# Designing a minibinder for a Halosimplex SelT/SelW/SelH family protein

Target, a SelT/SelW/SelH family protein from Halosimplex: MTTVTLTYCVPCGFRERALDTQEAILTSLEGEIDRFELVMGDHGVFRVEVGDEIVFEKERDTFDVDAIVRNVRGEL

Starting binder: NSLVLEDAYRDGGTLVAILRFRDARLRITVTEDLPATVEFLTDDPSITDVSASAAPGGVPDRLAVSVAYTDDEGRRRLVIFFFDLDRLPN

Here is the predicted structure of the unmutated complex.
């Protein structure tokens, strides 16, 4: 069972970016994913995980949707 | 929290799936060329919405089930689960 989780800060105004990222991931990888979870958080969070592996985190990484999709694919 | 397939069967030209999420049990009905429908057999107060869709056409499809709920930490979650319809009984 493959789960992709996108957690984003609601009060930070990240909703549109989160939905765009979700669309990019699903456009390429929907057939490889059993569960996509969008988690509404706070405190500046923007994170993408595959299972327990963090493949993108705002405080660590530069935002690049194509890189996120590649890294998600690499964990599938 | 997982969406668990408890039963599935064909009723005429319709595929029926019985699913469980948290305390809720759901009947999802998939008929070719019609929107999938969702019926709560047992409710769960943390769930605010459930929807389902299947790709149209004559190709075996995945079923997408979206659940909006409040988790045990009080956070809202929107989760999409994908099921292969090929795994359902005739």

Every structure here is computed, and every verdict on binding comes from a predicted score for the interface, not a measurement.

## Step 1: T14D and F21Y

What do these two binder swaps do together?

Prediction: They are predicted to boost binding greatly, and the pair becomes the working design. Neither strand 2 position steadily touches the target, before or after. Elsewhere, binder L3 replaces N1 in a backbone hydrogen bond to target R35, P56 settles against target E30, and Y69 bonds to target E37. The effect seems indirect, and neither swap can be credited alone.

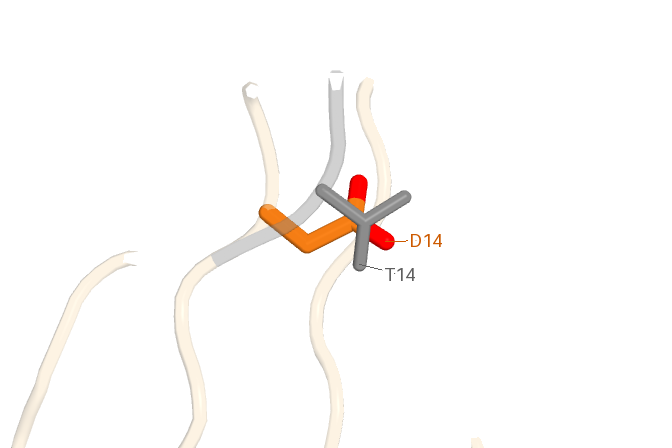
T14D, with no target residue in range; close-ups show old side chains gray, new ones orange and target residues blue. Here and below, any dashes link polar atoms that lie close in one sampled model; the description keeps to bonds found in a majority of the models.

## Step 2: L3Y and F82I

How do a loop tyrosine and a strand isoleucine fare?

Prediction: The variant is far inferior by the score, with no reliable pose. Binder L3 had bonded to target R35, while F82, on strand 7, lay against target L26, E30, I33 and D34. Isoleucine may cover that patch poorly, though either swap could be responsible.

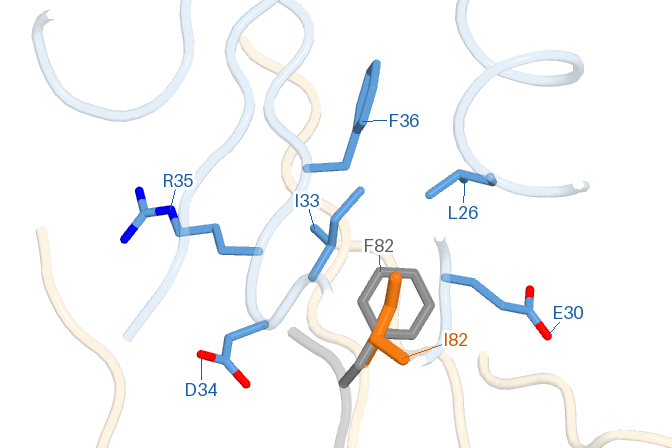
F82I beside target L26, E30, I33 and D34.

## Step 3: D7E

Does a longer acid on strand 1 matter?

Prediction: The score is essentially unchanged, and D7 stays. Neither residue holds a target contact, though binder F82 loses touch with target I33.

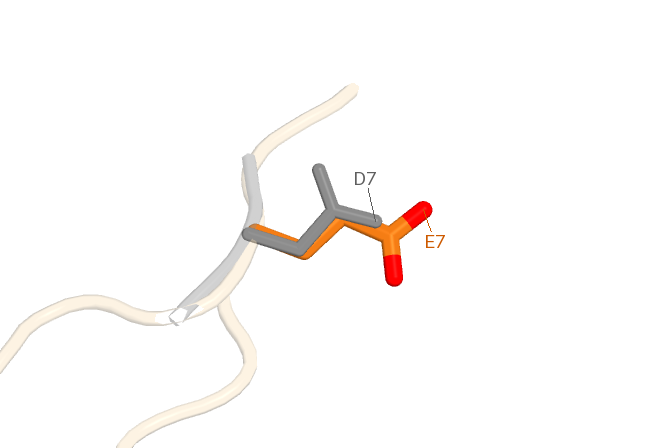
D7E, with no target residue in range.

## Step 4: R75K and V79L

What follows from two conservative swaps on strand 7?

Prediction: They are computed to be strongly unfavorable. Binder R75 rested on target V39, whereas lysine only grazes V39 and M40. L79 meets target R35 and E37, as valine did. Looser packing at 75 or a poorer fit at 79 could contribute.

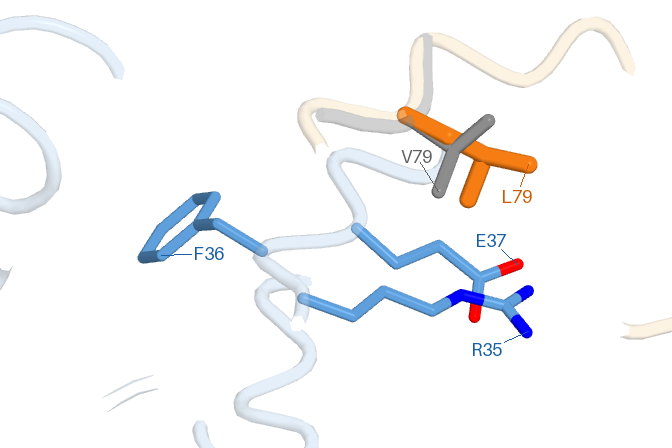
V79L beside target R35, F36 and E37.

## Step 5: R62D and R77D

What happens when two arginines become acids?

Prediction: This is predicted to diminish binding sharply, leaving no dependable pose. Binder R62 had hydrogen-bonded to the backbone of target E30 and I33, and R77 formed a salt bridge with target E37. Aspartates may be repelled by this acidic surface.

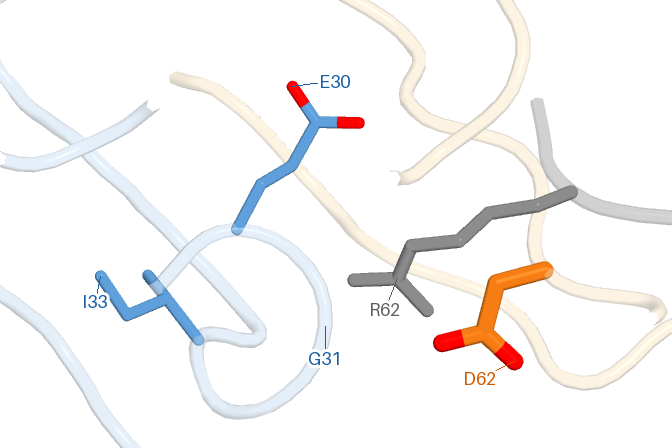
R62D, overlaid on the earlier pose, near target E30, G31 and I33.

## Step 6: V79T

What does a hydroxyl at binder position 79 bring?

Prediction: The swap is inferior by the score. Threonine keeps valine's packing on target R35 and E37 and adds a hydrogen bond to E37. However, binder R77 stops packing on E37, F81 leaves target M1, and R75 nears the like-charged target R47. These shifts may outweigh the new bond.

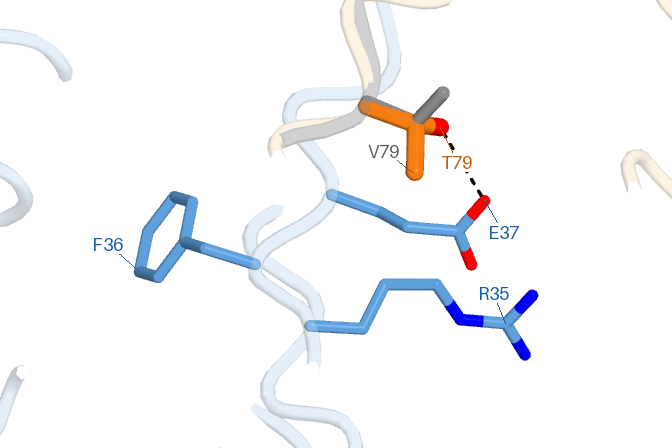
V79T beside target R35, F36 and E37.

## Step 7: F81W

How does a larger ring fare on strand 7?

Prediction: It is computed to be highly unfavorable. Both rings lie against target M1 and R35, so the contacts do not explain the drop.

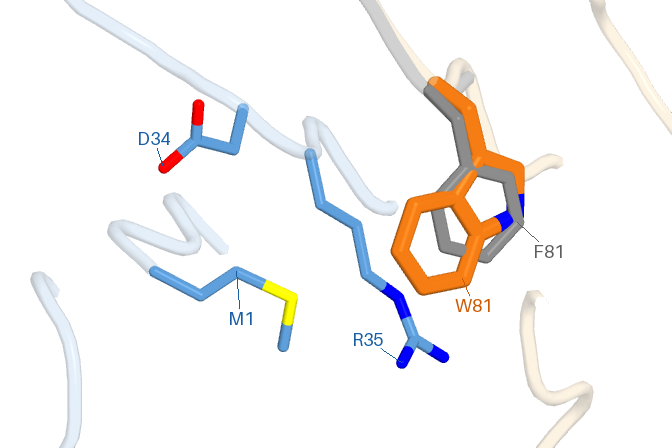
F81W beside target M1, D34 and R35.

## Step 8: L3Q

What does a polar side chain do in the binder's N-terminal loop?

Prediction: Glutamine is predicted to diminish binding. Q3 hydrogen-bonds to target R35, as leucine's backbone did, and binder N1 and Y21 join it. Meanwhile, binder P56 leaves target E30 and F81 leaves target M1. Extra hydrogen bonds need not mean a better fit.

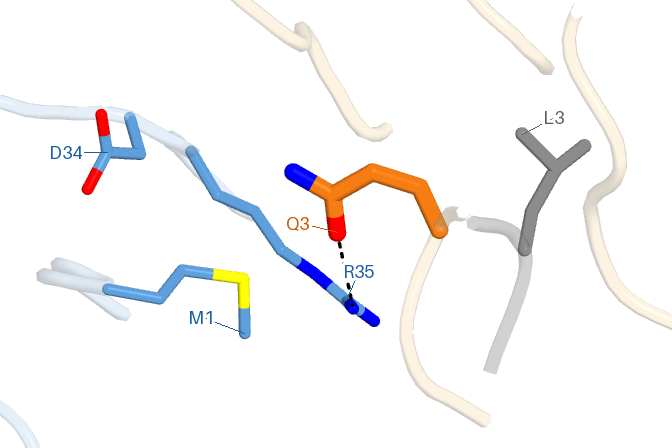
L3Q near target M1, D34 and R35.

## Step 9: P56L and F82E

What comes of replacing a proline and a phenylalanine?

Prediction: By the score, the result is much inferior, and its pose is uncertain. Binder P56 and F82 both packed on target E30. Glutamate at 82 would put charge beside greasy target L26 and I33 and acidic E30 and D34, a likely mismatch, although P56L may contribute.

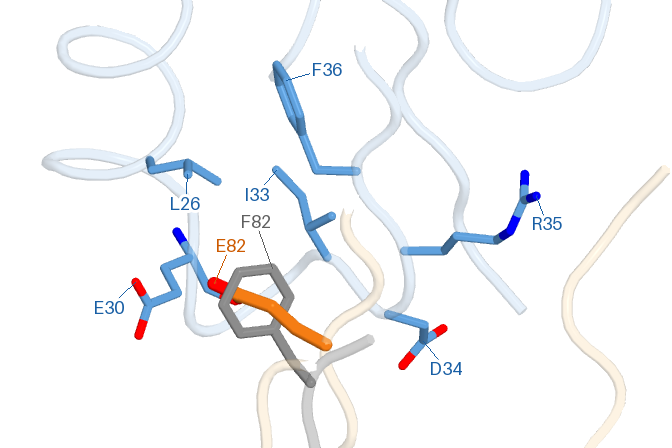
F82E, overlaid on the earlier pose, near target L26, E30, I33 and D34.

## Step 10: R62Y

What does an aromatic ring do at this strand 6 position?

Prediction: Computed binding holds about level, and R62 stays. Tyrosine still rests on target G31 but lacks arginine's hydrogen bonds to the backbone of target E30 and I33, suggesting those bonds are dispensable.

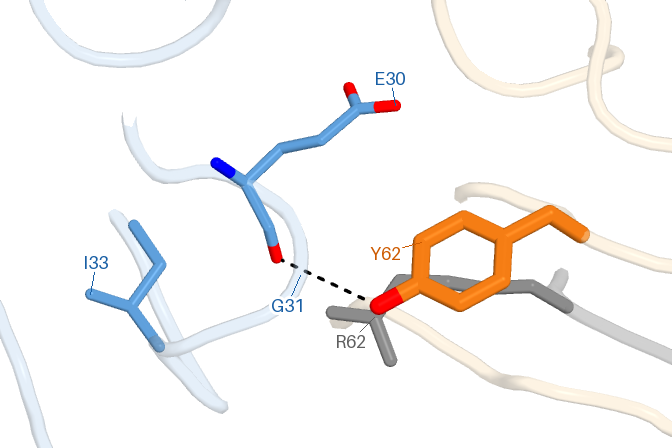
R62Y beside target E30, G31 and I33.

## Step 11: S2Q

Does a longer side chain at binder position 2 matter?

Prediction: The swap is about neutral by the score and is not kept. Serine only brushes target R35 and E37, while glutamine hydrogen-bonds to R35. Such a bond from a terminal loop may be worth little.

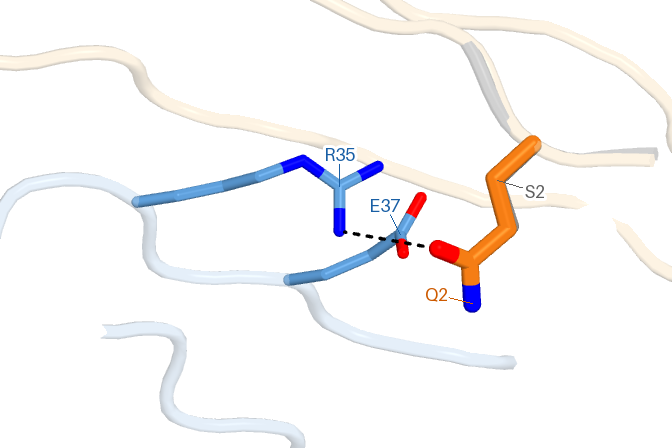
S2Q near target R35 and E37.

## Step 12: V79L and I80M

How do these neighboring strand 7 swaps fare?

Prediction: A steep loss of binding is predicted. Binder position 79 still packs on target R35 and E37, and 80 keeps its backbone pairing with target F36, but P56 and F81 lose target E30 and M1. Both swaps remove beta-branched residues, which favor strands. V79L also features in step 4, making it suspect, though never tested alone.

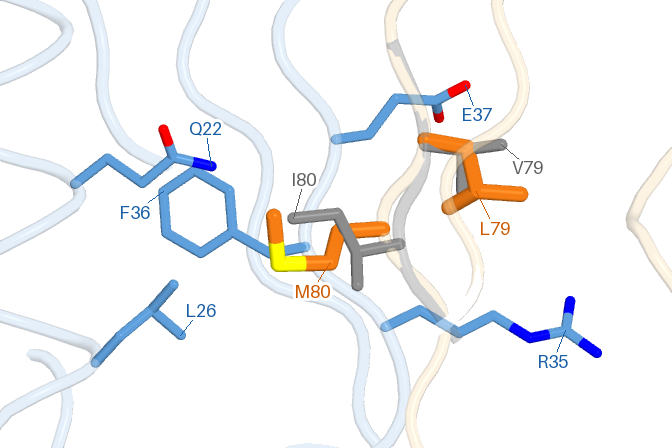
V79L and I80M near target Q22, L26, R35, F36 and E37.

## Step 13: R75P and F82M

What follows from changing both ends of the binder's contact strand?

Prediction: The pair is computed to be very unfavorable, with no trustworthy pose. Proline replaces the arginine lying on target V39 and may distort the strand, while methionine removes the ring beside target L26 and I33. Their effects cannot be separated.

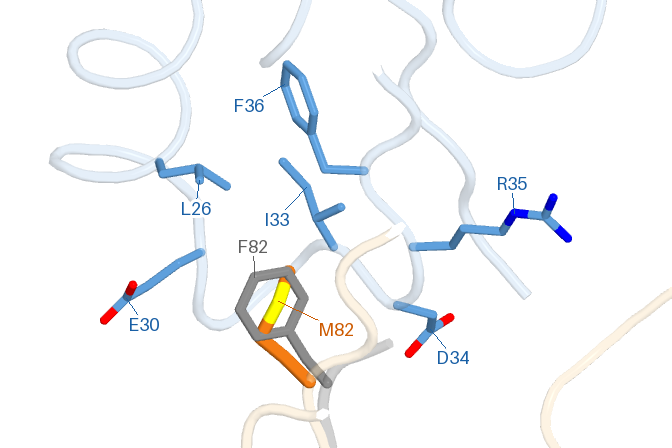
F82M beside target L26, E30, I33 and D34.

## Step 14: L3S

How does a small residue fare at binder position 3?

Prediction: Serine is inferior by the score. The backbone bond to target R35 disappears, as do binder P56's packing on target E30 and Y69's bond and R77's packing with target E37. Since glutamine also falls short, leucine's hydrophobic bulk may help position this loop.

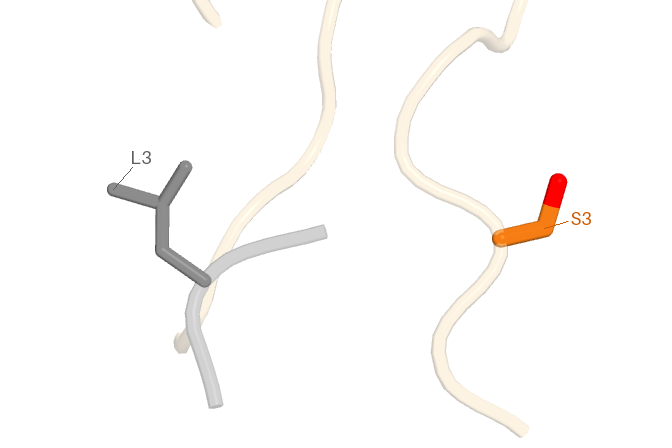
L3S, with no target residue in range.

## Step 15: P35R

What does arginine do on the binder's strand 4?

Prediction: It is computed to be favorable and joins the working design. Binder position 35 has no steady target contact with either residue. Target E30 trades packing against binder P56 for a hydrogen bond with the backbone of binder G58. Removing proline may let the sheet adjust, or the added positive charge may suit the acidic target.

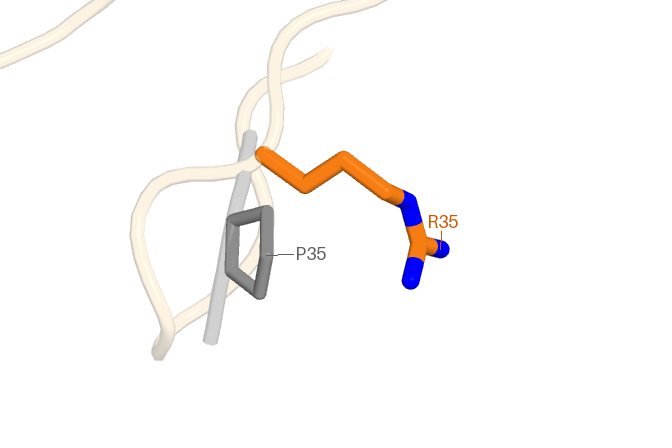
Binder P35R, with no target residue in range.

## Step 16: L78M and V79Y

What happens with methionine and tyrosine midway along strand 7?

Prediction: They are predicted to diminish binding severely, and no convincing pose emerges. Binder L78 had both paired with and packed on target L38, while V79 lay against target R35 and E37. Tyrosine may crowd that space, but L78M could share the blame.

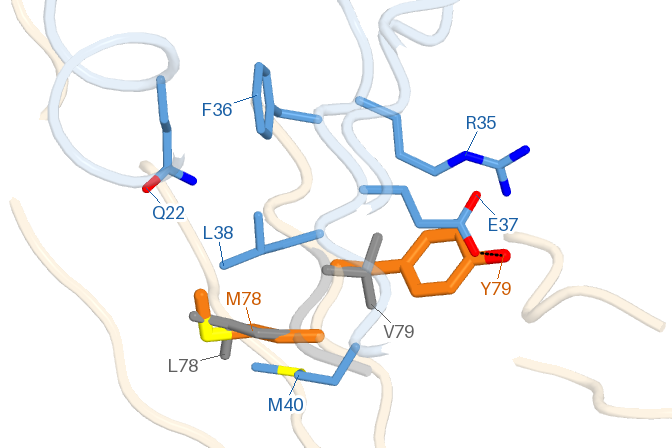
L78M and V79Y near target R35, F36, E37, L38 and M40.

## Step 17: I80L

Does the branching of binder residue 80 matter?

Prediction: Leucine is computed to be unfavorable. Backbone pairing with target F36 survives, and binder R62 even gains a salt bridge to target E30. The contacts do not account for the loss; isoleucine may simply support the strand better.

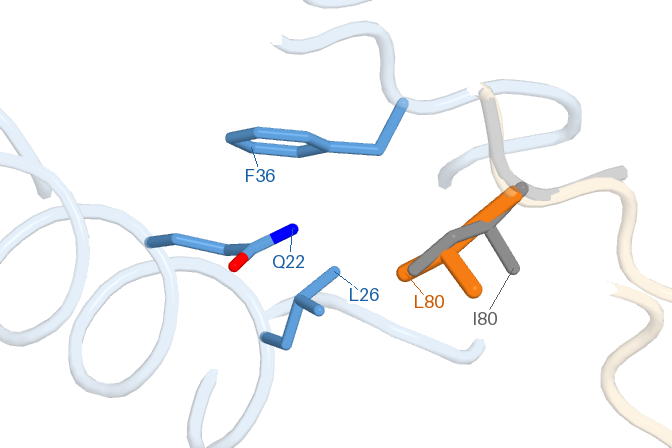
I80L near target Q22, L26 and F36.

## Step 18: R77L

What does an uncharged residue do at binder position 77?

Prediction: This swap is predicted to diminish binding. Leucine keeps the packing on target V39 but loses arginine's packing and salt bridge with target E37, and binder Y69's bond to E37 goes too. Pairing with this acid appears to matter.

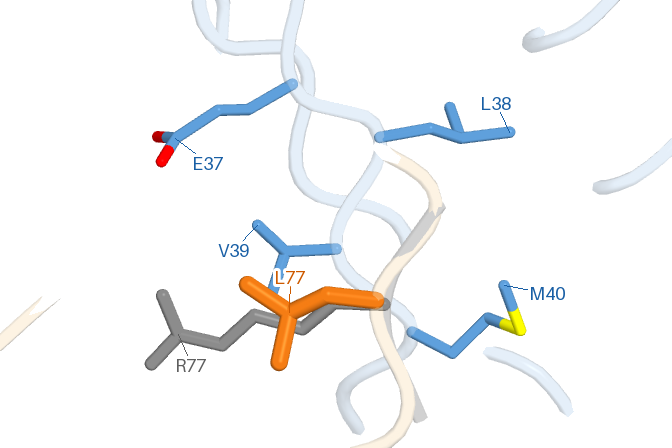
R77L beside target E37, L38, V39 and M40.

## Step 19: L78Y

How does a ring fare at binder position 78?

Prediction: Tyrosine is inferior by the score. Backbone pairing with target L38 remains, but the side chain packs on target M40 instead of L38, suggesting that leucine fits this spot better.

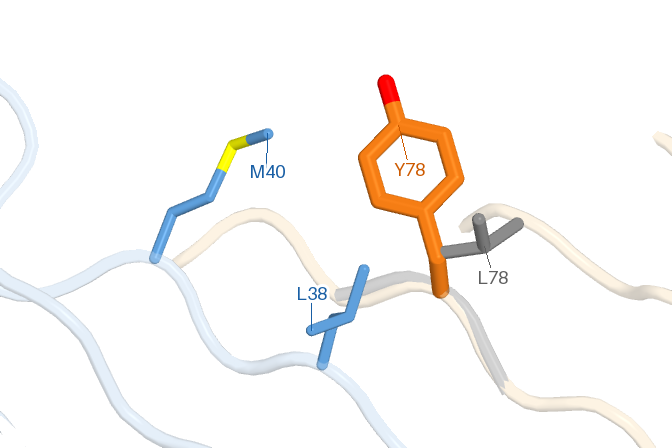
L78Y beside target L38 and M40.

## What this target wants from a binder

The best design comes from step 15, carries T14D, F21Y and P35R, and is far superior to the start by the score.

Final binder: NSLVLEDAYRDGGDLVAILRYRDARLRITVTEDLRATVEFLTDDPSITDVSASAAPGGVPDRLAVSVAYTDDEGRRRLVIFFFDLDRLPN

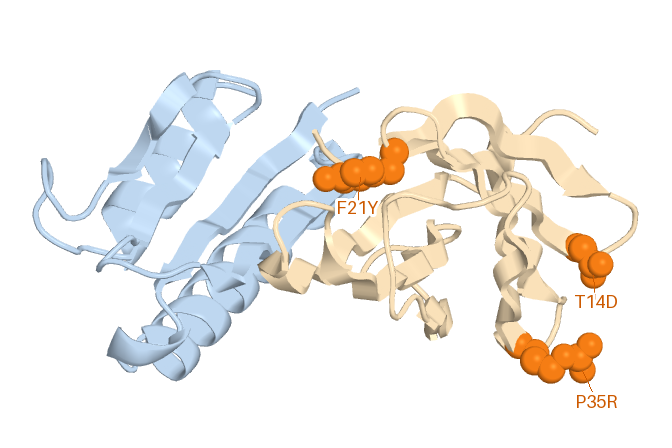
The final complex, with the target pale blue, the binder pale orange and changed side chains as orange spheres.

The predictions favor a binder strand that pairs with the target's own: binder R76, L78, I80 and F82 make backbone hydrogen bonds with target M40, L38, F36 and D34, respectively.

Along that strand, they favor arginine at 77 for target E37, leucine at 78 against target L38, beta-branched hydrophobic residues at 79 and 80, and phenylalanine at 81 beside target R35. F82 covers target L26 and I33 and seems worth keeping, though it is only ever changed alongside another residue. Nearby, binder L3 and Y69 bond to target R35 and E37, while position 62 accepts arginine or tyrosine against target G31.

The predictions argue against larger rings at binder 78 and 81, polar replacements at 3 and 79, and probably acids facing target E30, D34 or E37. Added hydrogen bonds do not reliably help, and the computed gains all come from swaps outside the direct contacts.